# Building a Binder for RlpA, One Swap at a Time

The target is a probable endolytic peptidoglycan transglycosylase, RlpA, from Bacteroidota. Its binding site poses a mixed chemical problem. Tyr84 offers a broad aromatic surface, and Leu34 and Val107 offer small greasy patches. Around them sit positive charges (Lys55, Lys56, Arg81, Arg88) and negative ones (Asp80, Asp91). A binder must cover the greasy parts without leaving the polar groups unsatisfied.

Every structure and outcome here was computed, not measured: these are a prediction model's expectations, and real binding may differ.

Target sequence: MKKFLYLFVTIIVFTSCGKYVTKTGKASYYSDNLRGNKTANGERYQPSEYTAAHKKLPFNTTVKVTNLNNNKTVTVRINDRGPYVSGRIIDLSKAAAKELGMLNSGVVNVKIKYKRKNQ

Starting binder sequence: QISSDNATIEYDEDEQMLYVVAPEAFDLKIGDLIEYENDDGEILIMRLIHKTQFIDEHLEERYQYAFEYVPGQ

Backbone model:
Amino acid sequence: MKKFLYLFVTIIVFTSCGKYVTKTGKASYYSDNLRGNKTANGERYQPSEYTAAHKKLPFNTTVKVTNLNNNKTVTVRINDRGPYVSGRIIDLSKAAAKELGMLNSGVVNVKIKYKRKNQ
Amino acid sequence: QISSDNATIEYDEDEQMLYVVAPEAFDLKIGDLIEYENDDGEILIMRLIHKTQFIDEHLEERYQYAFEYVPGQ
């Protein structure tokens, strides 16, 4: 009875789907003085929105950010470019930084997780 | 044209970008041109394309500027 072995071979036909990528680095957050300034994608910075800057991720990519000191998480949308500081991988809106519990630290070590898109 | 003793300056040759982080704001607007002298003594014309402010690890405001290289100079 070899019929069930044939069925298991069919499951291997998974094509490449979007995969999650995890990166670590430092995060900071925007100054309140930037309220209303244009971001790189043409939106205006609102401190109350859950947005972030990344050097290369496509705009509107959703990114899960984990503060490695306290394990709090927040989900943000990329709408800006930068940071352009060695070791920093993401700059957060103030609302996102508050949810991560990082306002009194300024800069924290984070893990970011996002789904890689097909090119 | 603009200087700060505490500024951090980094040139990324692969992206042809100049990055500056300073403790005080420069009087610069998007599109402004500056001269940057690299370690080889070459003068590069750089255009401001992005500026922002962030909070550092000491809870102090820092000013970040990104410039792109202007070819043909």
């Amino acid at each position: 009875m070899k019929k069930f072995l044939y069925l298991f071979v069919t499951i291997i036909v998974f094509t490449s789907c979007g995969k999650y990528v995890t990166k670590t680095g430092k995060a900071s957050y925007y100054s309140d003085n930037l309220r209303g300034n244009k971001t790189a994608n043409g939106e205006r910075y609102q401190p109350s929105e859950y947005t972030a800057a990344h050097k290369k991720l496509p705009f509107n990519t959703t990114v899960k950010v984990t503060n490695l000191n306290n394990n709090k998480t927040v989900t943000v949308r990329i709408n800006d470019r930068g940071p352009y500081v060695s070791g920093r991988i993401i700059d957060l809106s103030k609302a996102a930084a508050k949810e991560l519990g990082m306002l009194n630290s300024g800069v924290v070590n984070v893990k970011i997780k996002y789904k890689r898109k097909n090119q | 044209q603009i200087s700060s003793d505490n500024a951090t300056i980094e040139y990324d040759e692969d992206e042809q970008m100049l990055y500056v982080v300073a403790p005080e704001a420069f009087d610069l607007k998007i599109g402004d041109l500056i001269e940057y002298e690299n370690d080889d003594g070459e003068i590069l014309i750089m255009r401001l394309i992005h500026k922002t402010q962030f909070i550092d690890e000491h809870l102090e405001e820092r000013y970040q500027y990104a410039f792109e290289y202007v070819p043909g100079q």

The starting binder was a 73-residue miniprotein. In its strand 4, the backbones of Gln53 and Ile55 bonded to target residues Ser28, Tyr29 and Ser31. Each step below tried a swap on the working design, meaning the best version so far.

## Step 1: Q53I

Gln53, in binder strand 4, lay against the target's Ser31 and Leu34, and its backbone bonded to Ser31. The swap replaced a polar side chain with a greasy one.

Q53I and predicted binding to the target: sharply upward. Ile53 kept the same contacts, backbone bond included. A likely reason is that a nonpolar side chain suits Leu34 better than an amide does. Q53I entered the working design.

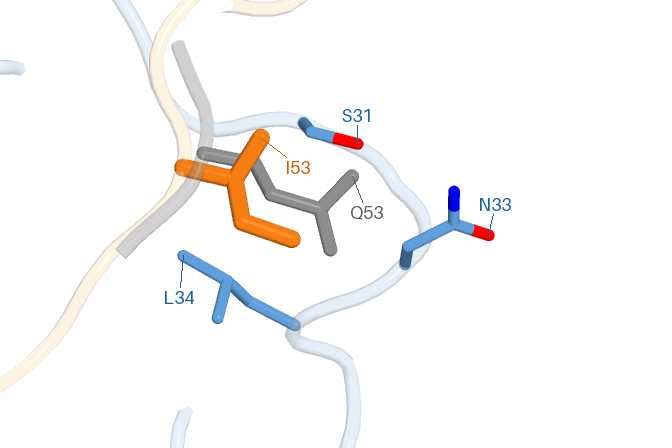
Close-up of Q53I, with the old side chain in gray, the new one in orange and target residues Ser31, Asn33 and Leu34 in blue. In every panel, a dashed line is a polar contact in that particular model; only those that persist from model to model count as bonds in the text.

## Step 2: E57W

Glu57, in a binder loop, rested against the target's Val107. The swap traded a charged side chain for a large aromatic one.

The binder was changed by E57W, and what followed for predicted binding was a severe impairment. Trp57 still touched Val107, so that contact does not explain the drop. Nearby, the binder's His50 lost its hydrogen bond to the Tyr84 side chain and bonded to the backbone of Arg81 instead. Losing the negative charge may also have mattered. The working design kept Glu57.

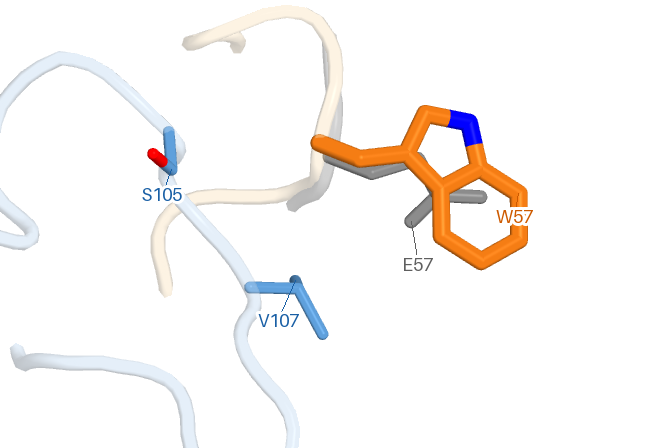
Close-up of E57W beside target residues Ser105 and Val107.

## Step 3: D56Y + Q64F

Two swaps came together. Asp56, in strand 4, made only slight contact with the target around Ser105 to Val107. Gln64, in strand 5, did much more: its side chain bonded to the backbone of Tyr84 and to Arg88 and Asp91, and it lay against Tyr84.

When D56Y + Q64F was put into the binder, predicted affinity for the target fell steeply. The model could not place either new side chain dependably, so there are no new contacts to interpret. Phe cannot form the hydrogen bonds that Gln64 made, which may have contributed, but the pair leaves the blame unassigned. Neither swap was kept.

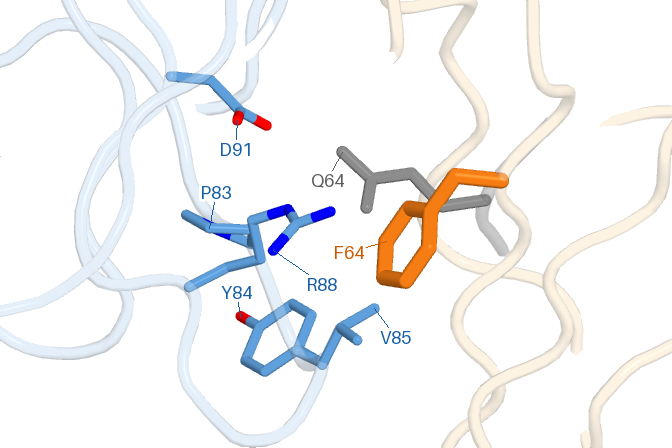
Close-up of Q64F near target residues Pro83, Tyr84, Val85, Arg88 and Asp91.

## Step 4: T52V

Thr52, in strand 4, sat against the target's Tyr30. Valine is similar in size but has no hydroxyl group.

Picture the target bound by the T52V variant, which was predicted to associate less readily than the working design. Val52 touched Tyr30 and gained Leu34, yet His50 lost its contact with Arg81 and its bond to Tyr84. The added greasy contact perhaps did not repay those polar losses. Thr52 stayed.

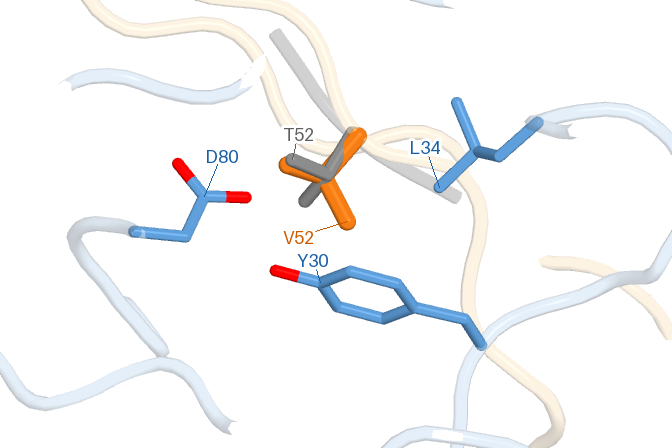
Close-up of T52V with target residues Tyr30, Leu34 and Asp80.

## Step 5: E57L

This step returned to loop residue Glu57 and its contact with Val107, now testing a mid-sized greasy side chain.

E57L and predicted binding to the target: downward. Leu57 kept the Val107 contact, and His50 again exchanged its Tyr84 bond for one to the backbone of Arg81. As with Trp, the charge was gone, which may be the common cost. The working design was unchanged.

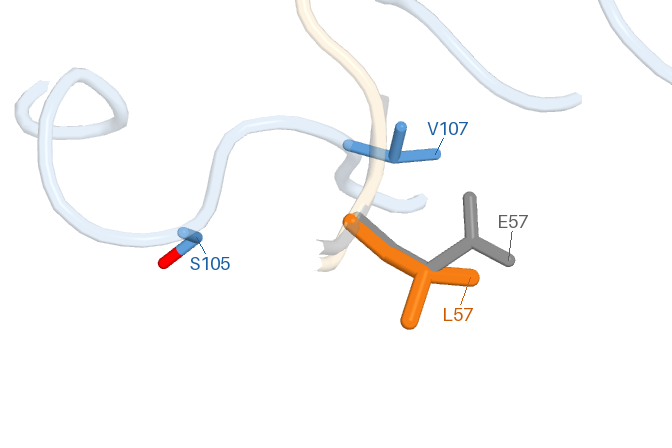
Close-up of E57L beside target residues Ser105 and Val107.

## Step 6: E61S

Glu61, in strand 5, hydrogen-bonded to the target's Ser31 and Asn33. Serine is polar too, but shorter and uncharged.

The binder was changed by E61S, and what followed was a predicted impairment. Ser61 only grazed Ser31, and both hydrogen bonds were gone. The short side chain probably could not reach them. Glu61 remained.

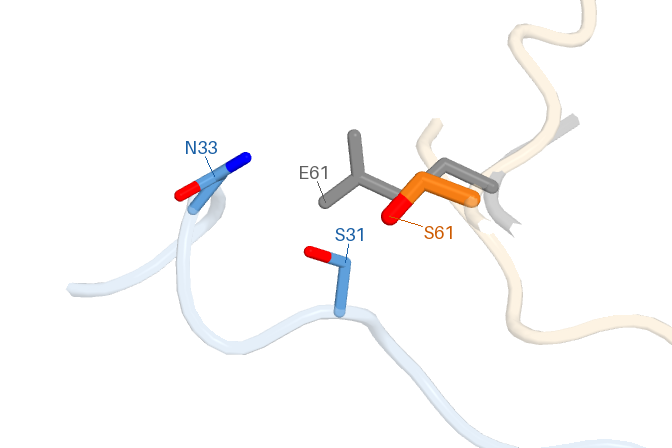
Close-up of E61S with target residues Ser31 and Asn33.

## Step 7: Y19F + A66S

Tyr19, in strand 2, touched the target's Lys55 and Tyr84. Ala66, in strand 5, lay against Tyr84. One swap removed a hydroxyl and the other added one.

When Y19F + A66S was put into the binder, predicted affinity for the target fell. Phe19 kept Tyr84 but lost Lys55, while Ser66 held Tyr84 only weakly. The binder's Glu15 also lost its salt bridge with Lys56. Weaker coverage of Tyr84 may be part of the cause, though the two swaps cannot be separated. Both were dropped.

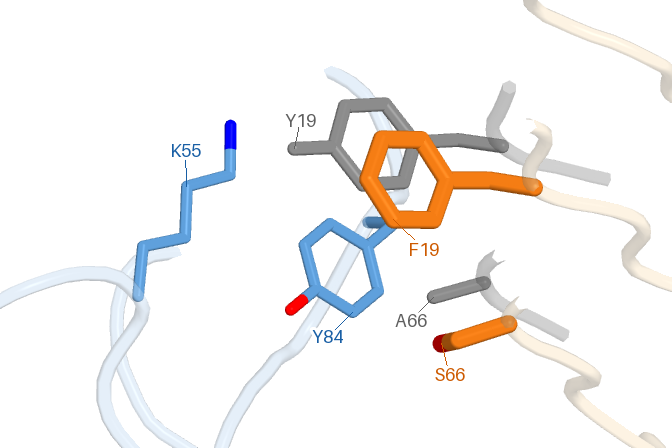
Close-up of Y19F + A66S with target residues Lys55 and Tyr84.

## Step 8: H50F + E57Y

His50, in strand 4, hydrogen-bonded to the target's Asp80 and Tyr84 and lay against Arg81 and Tyr84. Glu57 again touched Val107.

Picture the target bound by the H50F + E57Y variant, which was predicted to associate far less readily than the working design. Phe50 still covered Arg81 and Tyr84, and Tyr57 still met Val107. Phe, however, cannot hydrogen-bond as His did, a plausible loss beside Asp80. The pair does not show how much each swap cost. Neither was carried forward.

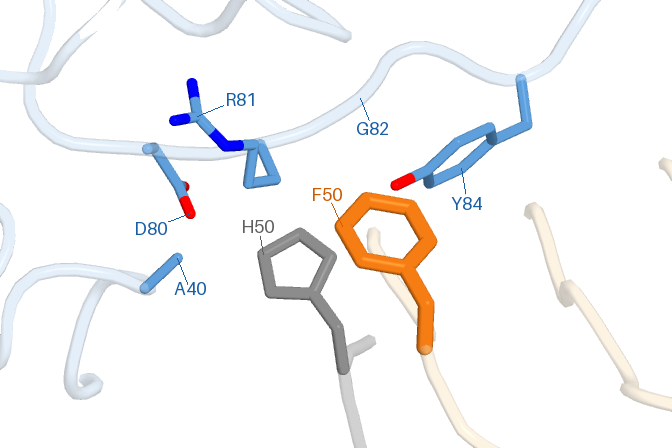
Close-up of H50F with target residues Ala40, Asp80, Arg81, Gly82 and Tyr84.

## Step 9: F54T

Phe54, in strand 4, lay against the target's Ser28 and Arg88. Threonine is much smaller and carries a hydroxyl.

F54T and predicted binding to the target: upward. Thr54 touched Tyr29, Tyr30 and Asp91 and hydrogen-bonded to Arg88, although Gln64 gave up its own bond to Arg88. A small polar side chain probably suits these polar neighbors better than a greasy ring. F54T joined Q53I in the working design.

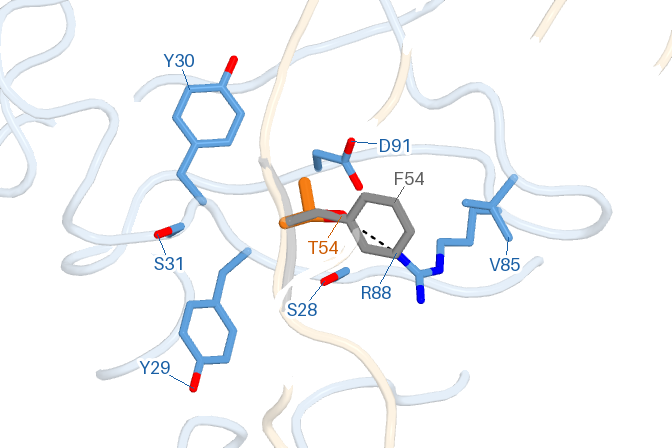
Close-up of F54T among target residues including Ser28, Tyr29, Tyr30, Arg88 and Asp91.

## Step 10: E24K

Glu24, in a binder loop, had no lasting contact with the target. The swap reversed its charge.

The binder was changed by E24K, with no net effect expected on binding. Lys24 made no lasting contact either, which fits the flat result. The working design kept Glu24.

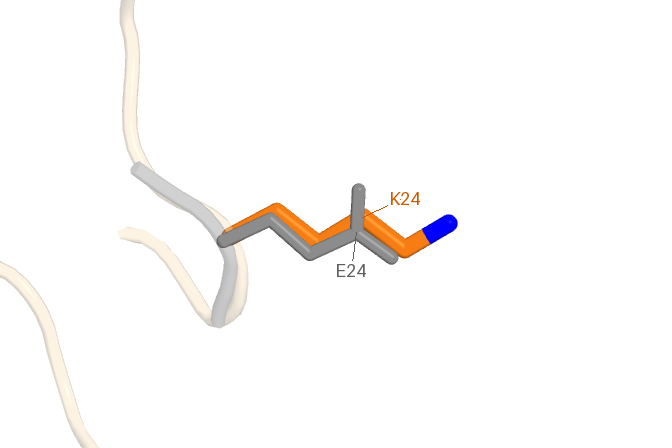
Close-up of E24K, with no target residue near enough to be drawn.

## Step 11: Y19W + L59M

Tyr19 touched Lys55 and Tyr84, as before. Leu59, in strand 5, lay against the target's Asn104.

When Y19W + L59M was put into the binder, predicted affinity for the target fell. Trp19 covered Tyr84 and Val85 but lost Lys55, and Met59 reached Leu103 and Ser105 as well as Asn104. The direct contacts had broadened, so they do not explain the loss. Around them, His50 lost its bond to Tyr84 and Gln64 its contact with that residue. The working design stood.

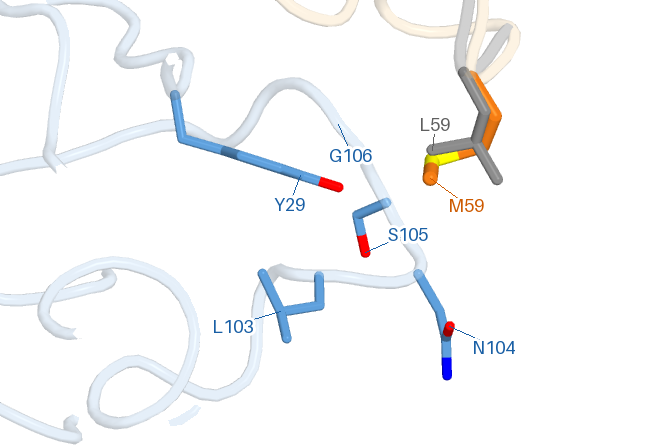
Close-up of L59M with target residues Tyr29, Leu103, Asn104, Ser105 and Gly106.

## Step 12: A66Y

Ala66 offered Tyr84 a small greasy contact. This swap put a large aromatic side chain there.

Picture the target bound by the A66Y variant, which was predicted to associate far less readily than the working design. Tyr66 still met Tyr84, but His50 lost its bond to Tyr84 and Thr54 its bond to Arg88. The bulk of the new ring may have disturbed these neighbors. Ala66 stayed.

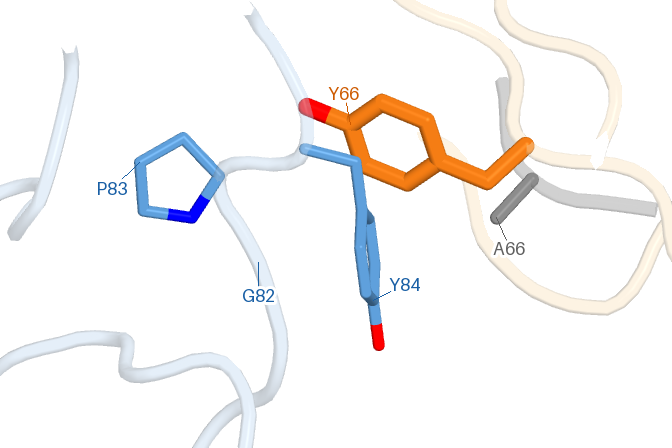
Close-up of A66Y with target residues Gly82, Pro83 and Tyr84.

## Step 13: E15D

Glu15, in a loop, formed a salt bridge with the target's Lys56. Aspartate keeps the charge on a shorter side chain.

E15D and predicted binding to the target: no real change. Asp15 kept the salt bridge, which probably explains the steadiness. Glu15 was retained.

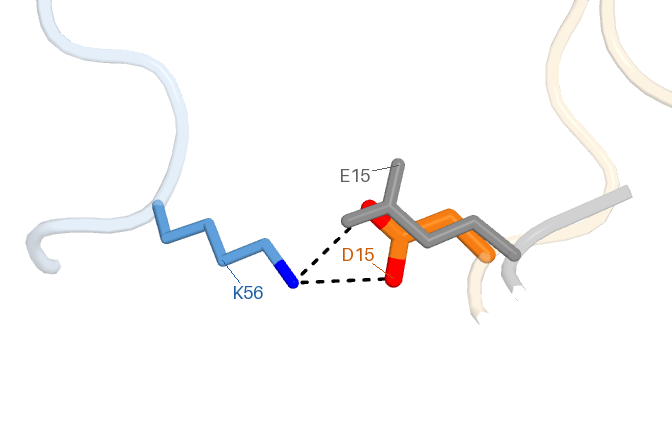
Close-up of E15D with target residue Lys56.

## Step 14: E24K + R62T

E24K returned, now with a partner. Neither Glu24 nor Arg62, in strand 5, had lasting contact with the target.

The binder was changed by E24K + R62T, and what followed was a predicted enhancement. Lys24 still touched nothing, while Thr62 brushed Val85 and Arg88. Removing a positive charge near Arg88 may have helped. E24K alone had been neutral, which points toward R62T or the combination, but R62T was never tried alone. Both swaps entered the working design.

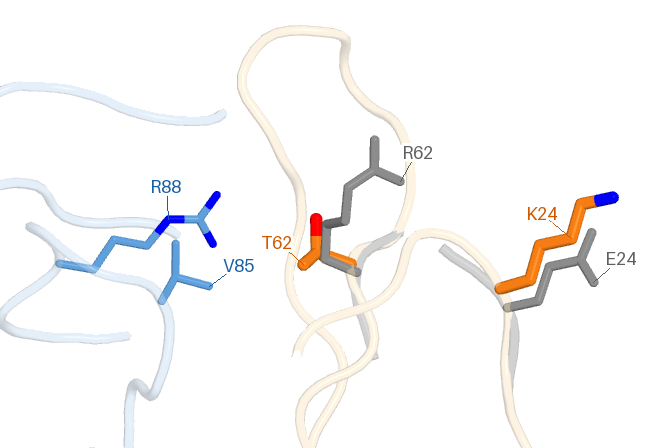
Close-up of E24K + R62T with target residues Val85 and Arg88.

## Step 15: H50S

His50 still bonded to Asp80 and Tyr84 and lay against Arg81 and Tyr84. Serine is polar but small.

When H50S was put into the binder, predicted affinity for the target fell steeply. Ser50 made no lasting contact, and Gln64 lost its hold on Tyr84. Serine was probably too small to replace what His50 did. His50 stayed.

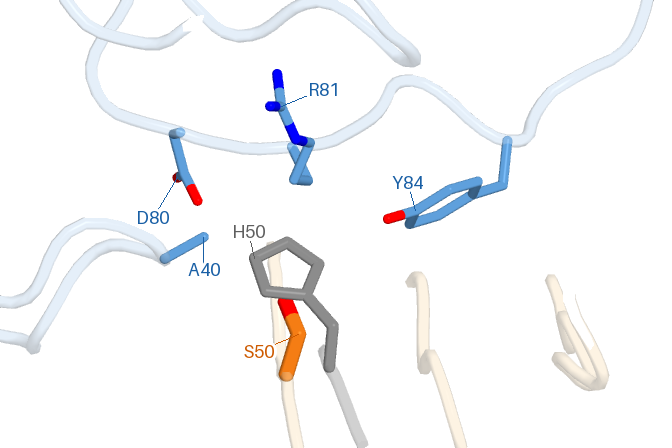
Close-up of H50S with target residues Ala40, Asp80, Arg81 and Tyr84.

## Step 16: A66L

Ala66 was tested again at its contact with Tyr84, this time with a larger greasy side chain.

Picture the target bound by the A66L variant, which was predicted to associate about as readily as the working design. Leu66 met Tyr84 just as Ala66 had, consistent with an even trade. The working design kept Ala66.

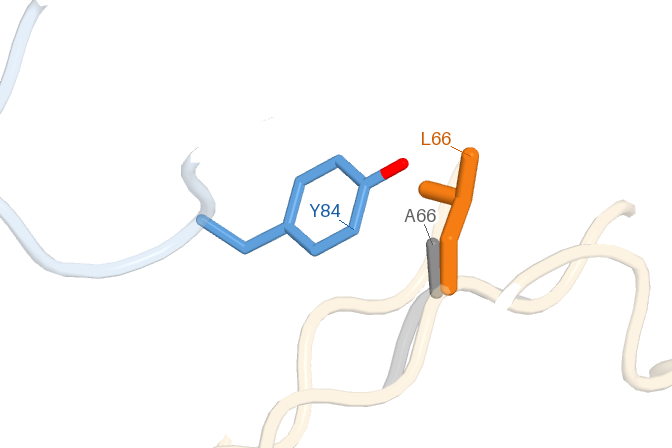
Close-up of A66L with target residue Tyr84.

## Step 17: A66V

Valine, between alanine and leucine in size, came next against Tyr84.

A66V and predicted binding to the target: downward. Val66 kept the Tyr84 contact, so size and greasiness alone do not explain the result. Elsewhere, Glu15 lost its salt bridge with Lys56, and Tyr19 lost Lys55. Ala66 remained.

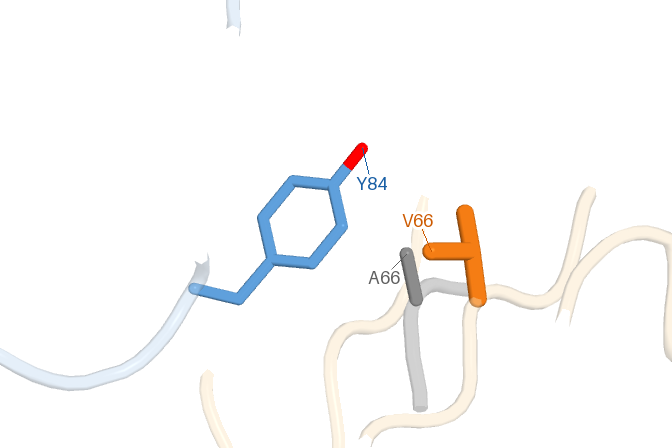
Close-up of A66V with target residue Tyr84.

## Step 18: L59S

Leu59 lay against Asn104. Serine is smaller and polar.

The binder was changed by L59S, with no net effect expected on binding. Ser59 only skimmed Asn104, which suggests that Leu59's contact contributed little. The working design kept Leu59.

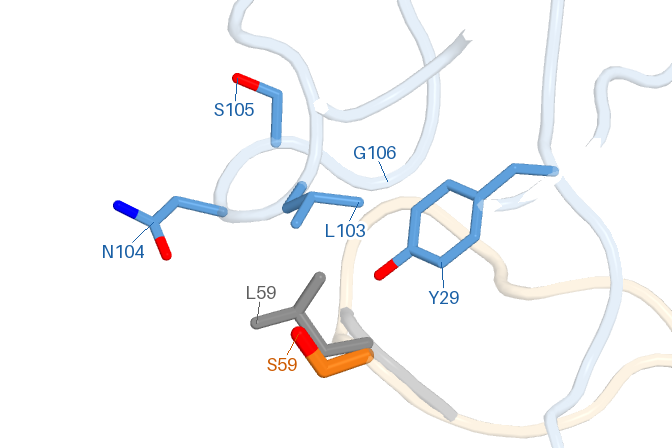
Close-up of L59S with target residues Tyr29, Leu103, Asn104, Ser105 and Gly106.

## The final design

The best design was the one reached at step 14, carrying Q53I, F54T, E24K and R62T. Its predicted binding was far stronger than the starting binder's.

Final binder sequence: QISSDNATIEYDEDEQMLYVVAPKAFDLKIGDLIEYENDDGEILIMRLIHKTITIDEHLEETYQYAFEYVPGQ

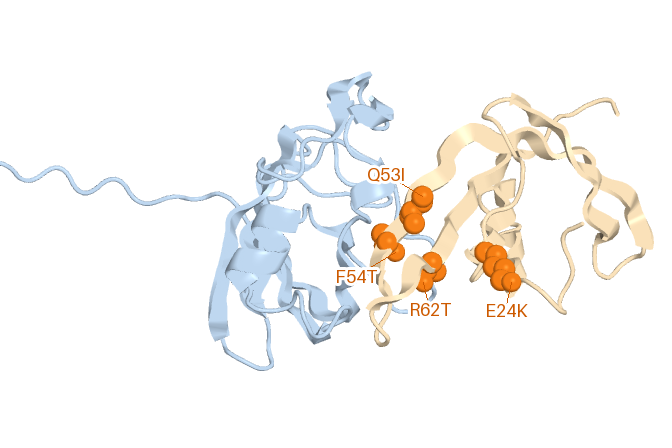
The whole final complex, with the target in pale blue, the binder in pale orange and the side chains that differ from the start shown as orange spheres.

## What this target wants from a binder

The predictions favor a strand 4 that bonds through its backbone to Ser28, Tyr29 and Ser31 while its side chains match their surroundings. Position 53 favored greasy Ile near Leu34. Position 54 favored small, polar Thr near Arg88 and Asp91. Position 52 favored Thr over Val.

Position 50 appears to need a side chain that can both cover Tyr84 and hydrogen-bond to it and Asp80. His did both; Ser was far worse, and so was Phe, though Phe came with a second swap. Position 61 favored Glu, long enough to bond with Ser31 and Asn33. At position 15, either acid kept the salt bridge with Lys56.

Some positions call for restraint. At position 57, Glu was favored over Trp and Leu, and Tyr also did poorly alongside H50F, even though all of them touched Val107. At position 66, Ala and Leu were equivalent, Val was worse and Tyr much worse. Position 59 tolerated Ser, and position 24 tolerated a reversed charge.

Other lessons stay tentative because swaps came in pairs. Tyr19 and Gln64 are best left alone, and Thr62 is promising but was not tested by itself. Overall, the predictions favor matching the polar groups around Tyr84 and caution against adding greasy bulk merely because it still makes contact.